# Swaps in a minibinder against a host attachment protein

The target was a host attachment protein from Gammaproteobacteria, possibly a single domain of it.

Target sequence: MSNQWIVVSDAARARLFSRDAEHKLTLVDTLKHNESEAHEGDLRTGGKGEIHDSGGSGQHQADPQTTTSEKHADIFAKQVTDRLKSGLNDDAFKELVIVADPSFLGRLRDHMDNPLRDTVRKTLDKNWAQHDQQQIEKQLDNQL

Starting binder sequence: PPPPPPNLSEAERRERRREDREFAEDMIAEGALRSEETRRDFIAFIRRWGFDDLAEEILRRLAQ

The two are predicted to dock like this:
């Protein structure tokens, strides 16, 4: 009955729901990416100093932003899978449905161990992370 | 029913409460808590963690 969890996630946040026999969702947990990791490198660029701040030279070239974004997605995927593993160890679900875009789905699978992977009944390649809960309920009725 | 929350240290509980508040602010900004069903479920979730004061704070913000 309450043996199925639905994960609706993107690289920034996740909602974990239990789904009952009447297909109603109840929020079990929320996760949000820990932005502490995003700030960590900033403190120490060896830059000493003092500087002259401001204005300086407007350094641009925002390439590191893309690489940083990928690293944060991996960190968050591990956070999500660790939470799912905890739920599995507590026998909170027997079946798992994961809703996320293909890139994040791949990251989630890369961090799962085999027992957790074996619970995944279905994956839905959809970006529903910001959809209202009622929309998700209705759309799951069509997909499950 | 949902499983009970895990046992957390005081520091872990404070961090959890802060994260829940940040998540709630995102939902408010998106208009998600205008939905009565979503609001009831989210408030119940917050209260299951024992954060009744946070739940009341969220409800006061929505009443503005």
């Amino acid at each position: 009955m309450s043996n199925q969890w639905i994960v609706v996630s993107d690289a920034a946040r996740a909602r974990l729901f239990s789904r009952d026999a009447e297909h109603k969702l109840t929020l079990v947990d929320t996760l949000k990416h820990n932005e502490s990791e995003a700030h960590e490198g900033d403190l120490r660029t060896g830059g000493k100093g003092e500087i002259h701040d401001s204005g300086g030279s407007g350094q641009h070239q925002a390439d590191p932003q893309t690489t940083t974004s990928e690293k944060h997605a991996d960190i968050f995927a591990k956070q999500v899978t660790d939470r799912l593993k905890s739920g599995l160890n507590d026998d909170a679900f027997k079946e798992l449905v994961i809703v996320a875009d293909p890139s994040f789905l791949g990251r989630l699978r890369d961090h799962m161990d085999n027992p957790l992977r074996d619970t995944v009944r279905k994956t839905l390649d959809k970006n529903w992370a910001q959809h209202d809960q009622q929309q998700i309920e209705k759309q799951l009725d069509n997909q499950l | 029913p949902p499983p009970p929350p895990p046992n957390l240290s005081e520091a872990e509980r404070r961090e959890r409460r802060r994260e829940d508040r940040e998540f709630a602010e995102d939902m408010i900004a998106e208009g998600a808590l205008r939905s009565e069903e979503t609001r009831r479920d989210f408030i119940a979730f917050i209260r299951r963690w024992g954060f009744d004061d946070l739940a009341e704070e969220i409800l006061r913000r929505l009443a503005q």

All structures and binding effects were computed with a model, and none was measured.

## Trial 1: E22S

The predicted effect of E22S on binding, judged against the parent sequence (the best design so far), was a reduction. E22, in the binder's first helix, had only grazed target K32, yet the serine variant could not be placed reliably. Losing a negative charge near that lysine may have mattered. The swap was dropped.

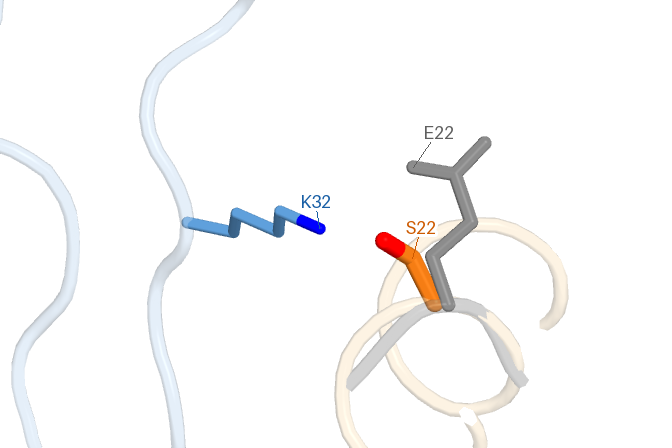
E22S near target K32, overlaid on the parent pose, with the old side chain gray, the new one orange and target residues blue. In every panel, a dashed line is a polar contact in that particular model; only those that persist from model to model count as bonds in the text.

## Trial 2: F45P

For F45P, the model returned impaired binding. F45, in the binder's second helix, had rested on target strand residues L27, V28, D29 and T30, and the variant had no dependable pose. Proline lacks both the aromatic ring and a backbone hydrogen-bond donor, so packing and helix alike probably suffered. F45 stayed.

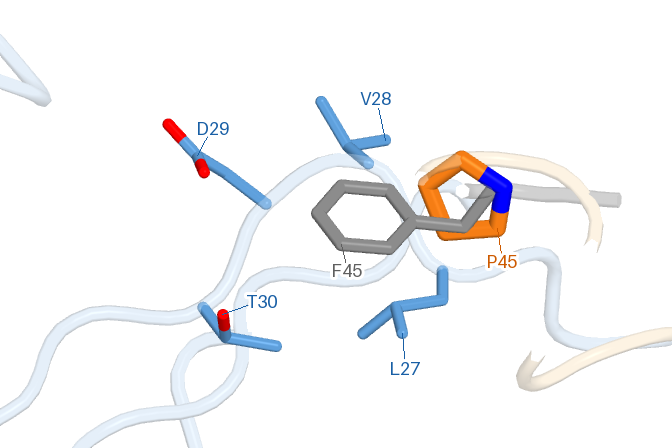
F45P overlaid on the parent pose, with target L27 through T30.

## Trial 3: D26N

With D26N, predicted binding moved downward. D26, in the binder's first helix, had formed a salt bridge with target K32, and the variant's placement was uncertain. Asparagine is similar in size but neutral, which suggested that the charge mattered. The swap was discarded.

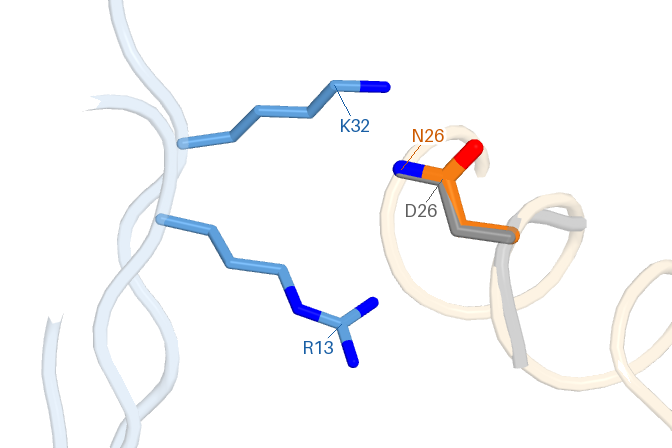
D26N overlaid on the parent pose, with target R13 and K32.

## Trial 4: A32Q

Once the binder carried A32Q, its affinity was expected to rise sharply. A32, in the loop between the binder's first two helices, had hardly reached target D132. Glutamine hydrogen-bonded to target R15 and the Q130 backbone and lay against Q130 and D132. Its longer, amide-tipped side chain apparently spanned a polar gap that alanine could not.

Elsewhere, binder R16 gained a hydrogen bond to the target T30 backbone and binder E30 settled against target Q130, while binder E37 lost its packing with target Q134. A32Q joined the parent sequence.

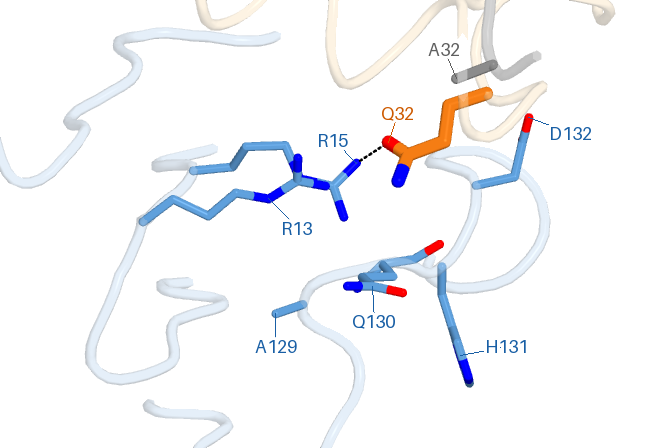
A32Q with target R13, R15 and A129 through D132.

## Trial 5: E37Y

Against the parent sequence, E37Y lost heavily on predicted binding. E37, in the binder's second helix, had hydrogen-bonded to target Q134, and no reliable complex emerged with tyrosine. That contact alone did not explain so large a fall. The parent sequence stood.

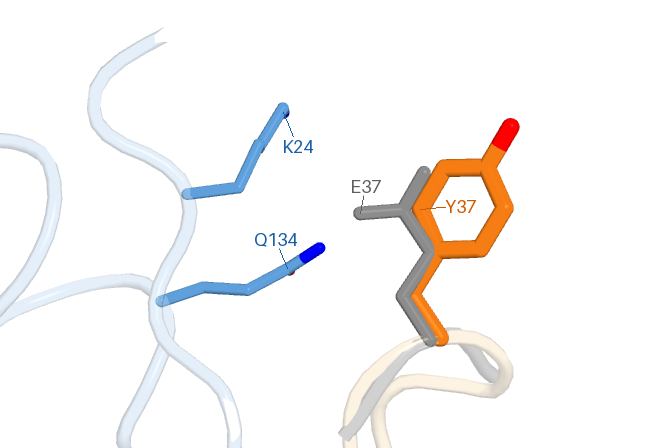
E37Y overlaid on the parent pose, with target K24 and Q134.

## Trial 6: E22G+F23Y+E30K+D41M

The computed effect of E22G+F23Y+E30K+D41M was a large reduction in binding. In the binder's first helix, E22 had brushed target K32, F23 had covered target R13, R15 and T30, and E30 had paired with target R13. In its second, D41 had hydrogen-bonded to target Q133 and the L27 backbone.

The variant had no trustworthy pose and was dropped. A lysine facing arginine, a helix loosened by glycine and lost hydrogen bonds were all plausible causes, but none was isolated.

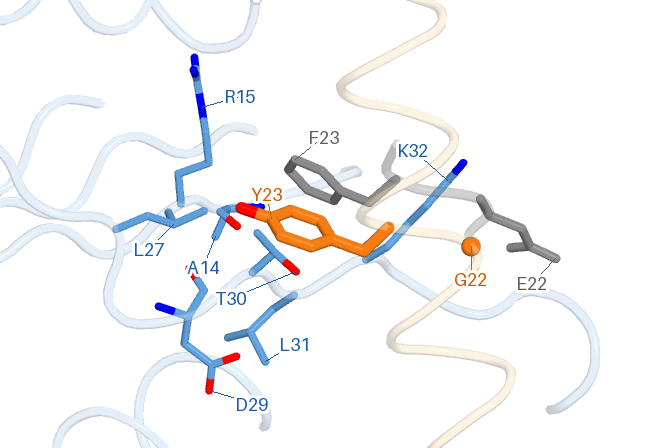
F23Y and E22G overlaid on the parent pose, with target residues including R15, T30 and K32.

## Trial 7: S35N

For S35N, the model returned greatly improved binding. Binder loop residue S35 had touched and hydrogen-bonded to target Q134. Asparagine kept both interactions and also reached target D132. Binder T38 gained packing with target D132 and a hydrogen bond to the Q133 backbone, and binder E37 again leaned on target Q134, although binder R16 lost its bond to target T30. The slightly larger side chain may have seated this whole region better. S35N was carried forward with A32Q.

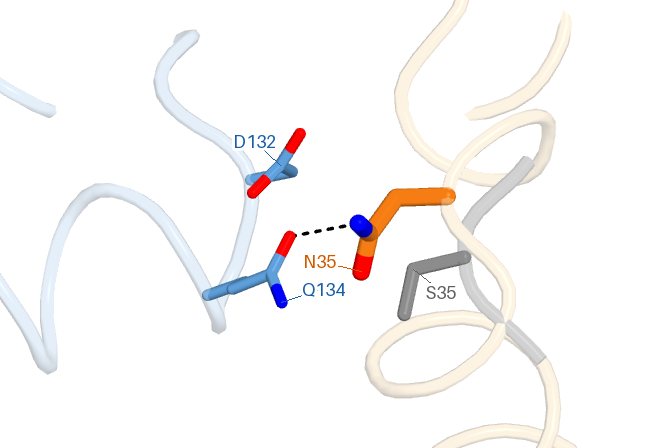
S35N with target D132 and Q134.

## Trial 8: E37D

With E37D, predicted binding showed no clear movement. Binder E37 had made a salt bridge with target K24 and rested on Q134, but it also sat near the like charge of target E137. The shorter aspartate only skimmed target K24 and Q134, so reduced repulsion may have offset the lost contacts. The swap was not adopted.

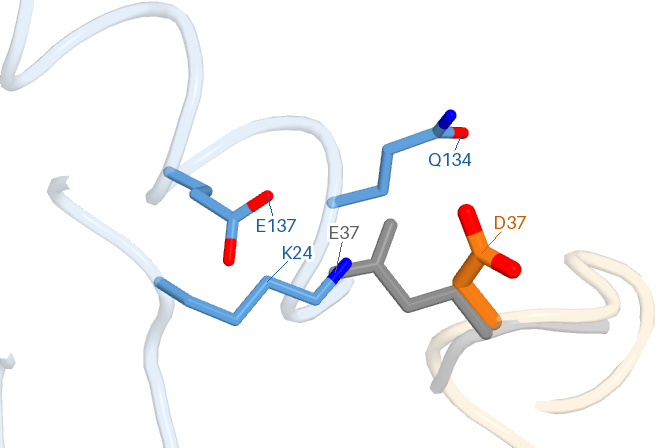
E37D with target K24, Q134 and E137.

## Trial 9: R18D

With the binder carrying R18D, affinity was expected to fall. R18, in the binder's first helix, had formed a salt bridge with the target's own E37, whereas aspartate found no lasting partner. Putting an acid near an acid was probably unfavorable. Farther away, binder Q32 lost packing with target H131, as did binder N35 and T38 with target D132. R18 stayed.

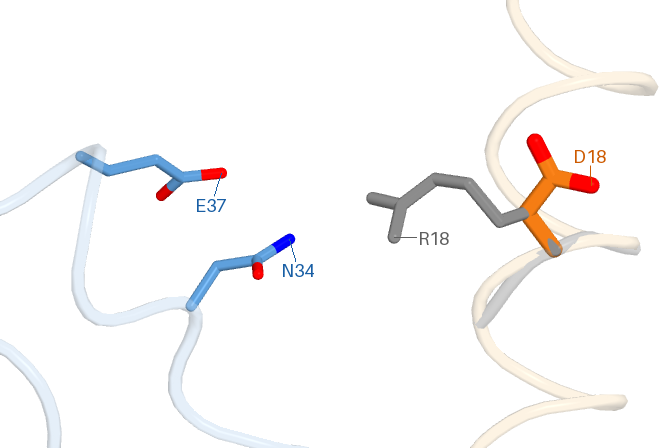
R18D with target N34 and E37.

## Trial 10: E22Q+F23I+N35E+F45L

Against the parent sequence, E22Q+F23I+N35E+F45L lost by a wide margin on modelled binding. Binder E22 had made only glancing contacts, but F23 and F45 had spread across the target's strands, and binder N35 had lain against target D132 and Q134. The variant could not be positioned with confidence and was discarded. Losing both rings, or bringing an acid toward target D132, could have contributed.

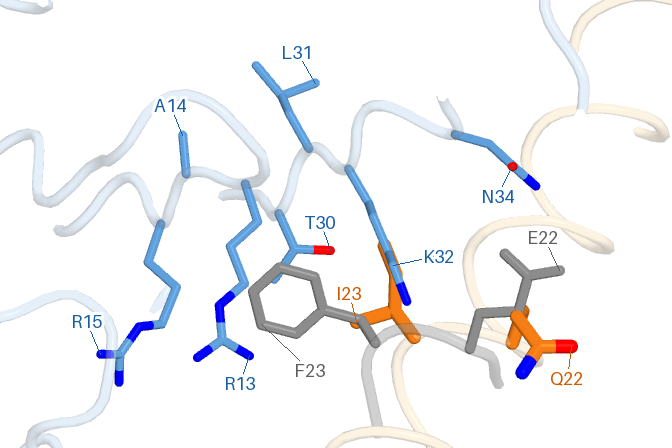
F23I and E22Q overlaid on the parent pose, with target residues including R13, R15, T30 and K32.

## Trial 11: E30M+F42Y+F45Y+R48S

The predicted effect of E30M+F42Y+F45Y+R48S was a steep reduction in binding. Binder E30 had paired with target R13, while binder F42 and F45 had pressed against target L27, whose backbone accepted a hydrogen bond from binder R48. No dependable pose emerged. Removing the two charged side chains may have hurt, but their effects could not be separated from those of the tyrosines. The set was dropped.

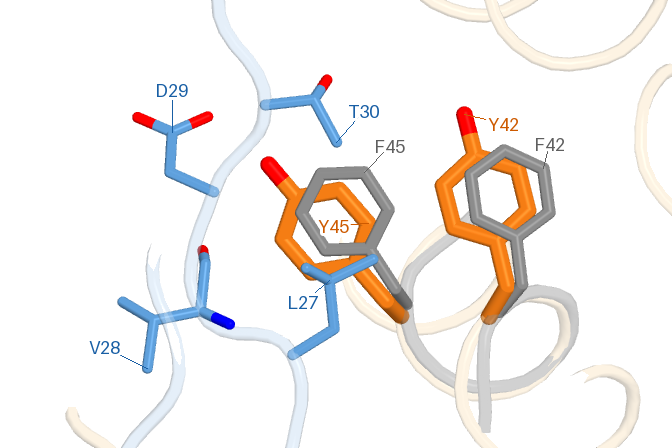
F45Y and F42Y overlaid on the parent pose, with target L27 through T30.

## Trial 12: E30H

For E30H, the model returned weaker binding. Binder E30 had formed a salt bridge with target R13 and rested on Q130, whereas histidine merely brushed Q130. Binder Q32 shifted its hydrogen bond from target R15 to R13, binder D26 lost its bridge to target K32, and binder N35 lost packing with target D132. The acid seemed to help organize a wider polar network, and it was retained.

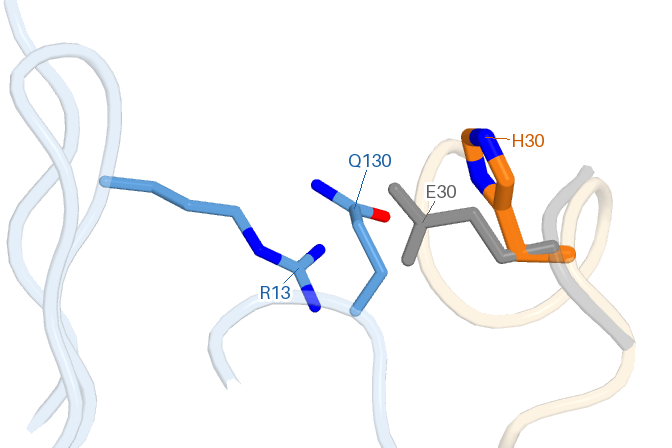
E30H with target R13 and Q130.

## Trial 13: F23A

With F23A, predicted binding went far downward. Binder F23 had covered target R13, A14, R15, T30 and L31, while alanine scarcely reached T30. Binder Q32, N35 and T38 also lost packing around target H131 and D132. The broad ring, able to lie against the nonpolar parts of these side chains, probably anchored the first helix. F23 stayed.

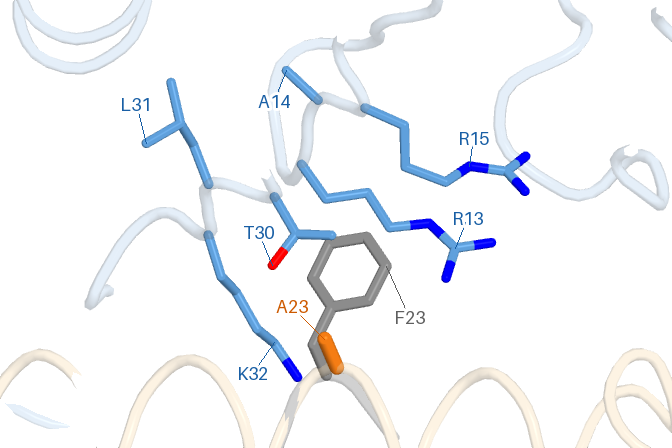
F23A with target R13 through R15 and T30 through K32.

## Trial 14: D26V+D41R+F45D+R48D

With the binder carrying D26V+D41R+F45D+R48D, affinity was expected to fall steeply. Binder D26 had bridged target R13 and K32, and binder D41, F45 and R48 had lined the target strand from T26 to T30. The variant had no reliable placement and was rejected. It removed one charge, reversed two and replaced a ring with an acid, so no single swap could be blamed.

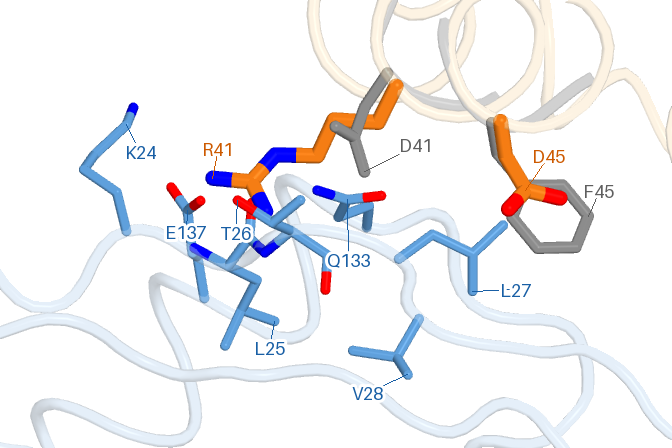
F45D and D41R overlaid on the parent pose, with target K24 through V28, Q133 and E137.

## Trial 15: E19N+E37Y+F45Y+L62A

Against the parent sequence, E19N+E37Y+F45Y+L62A won on predicted binding. In the binder's first helix, E19 had lacked a steady partner, whereas N19 hydrogen-bonded to target T30 and the backbones of T30 and K32. Binder Y37 gave up the salt bridge with target K24, lay against Q133, Q134 and E137, and replaced a like-charge encounter with target E137 by a hydrogen bond. Binder Y45 preserved the ring's packing and added hydrogen bonds to target D29 and T30. Position 62, in the binder's third helix, had no steady target contact before or after.

Binder D20 also gained a hydrogen bond to target T30, and binder E22 settled onto target K32. All four swaps were kept, though none could be credited alone. E37Y by itself had fared much worse in trial 5, so its effect may have depended on S35N or the accompanying swaps.

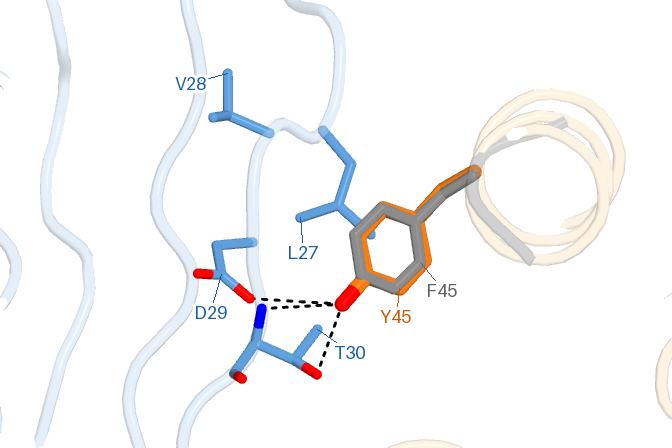
F45Y with target L27 through T30.

## Trial 16: N19L+F23Y+E30I+R48L

The modelled effect of N19L+F23Y+E30I+R48L was a large reduction in binding. Binder N19 and R48 had hydrogen-bonded to the target backbone, and binder E30 had paired with target R13. Their nonpolar replacements could do neither, and a hydroxyl may have crowded the site of binder F23. Without a reliable pose, the cause remained unresolved. The set was dropped.

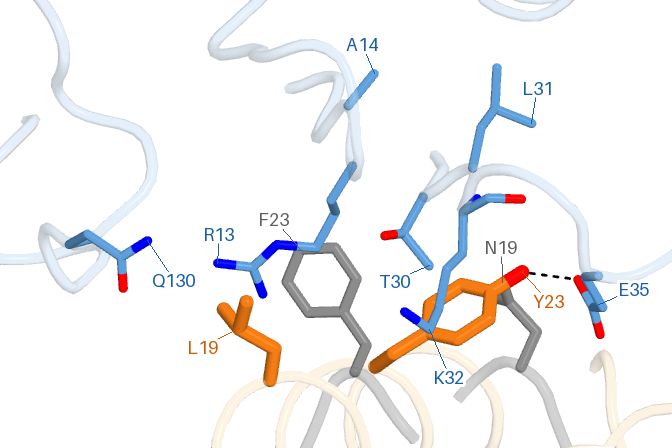
F23Y and N19L with target residues including R13, A14, T30 and K32.

## The resulting design: E19N+A32Q+S35N+E37Y+F45Y+L62A

The best design came from trial 15. It was predicted to bind far better than the start, with a confidently modelled interface.

Final binder sequence: PPPPPPNLSEAERRERRRNDREFAEDMIAEGQLRNEYTRRDFIAYIRRWGFDDLAEEILRRAAQ

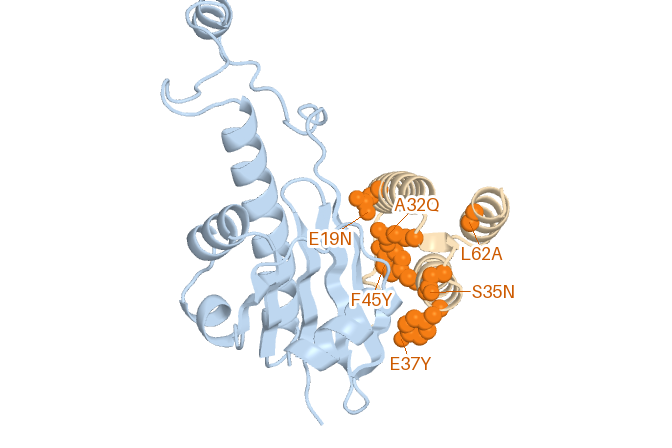
The final complex, with the target pale blue, the binder pale orange and side chains that differ from the start as orange spheres.

## What the predictions favored

Against the target's strands, the predictions favored aromatic rings at binder positions 23 and 45: phenylalanine at 23, and phenylalanine or, in the winning combination, tyrosine at 45. They also favored acids at binder 26 and 30, facing target R13 and K32, and arginine at binder 18, facing target E37.

The clearest gains came from amides in the binder's loop, Q32 and N35, which reached target R15 and the stretch from Q130 to Q134. Binder N19, D41 and R48 supplied hydrogen bonds to the target backbone, and binder F42 rested on target L27, although none was tested alone. Binder position 37 accepted either acid, and tyrosine succeeded only in combination.

The predictions argued against shrinking the anchoring rings, putting proline in the second helix, and removing or reversing the charges at binder 18, 22, 26 and 30.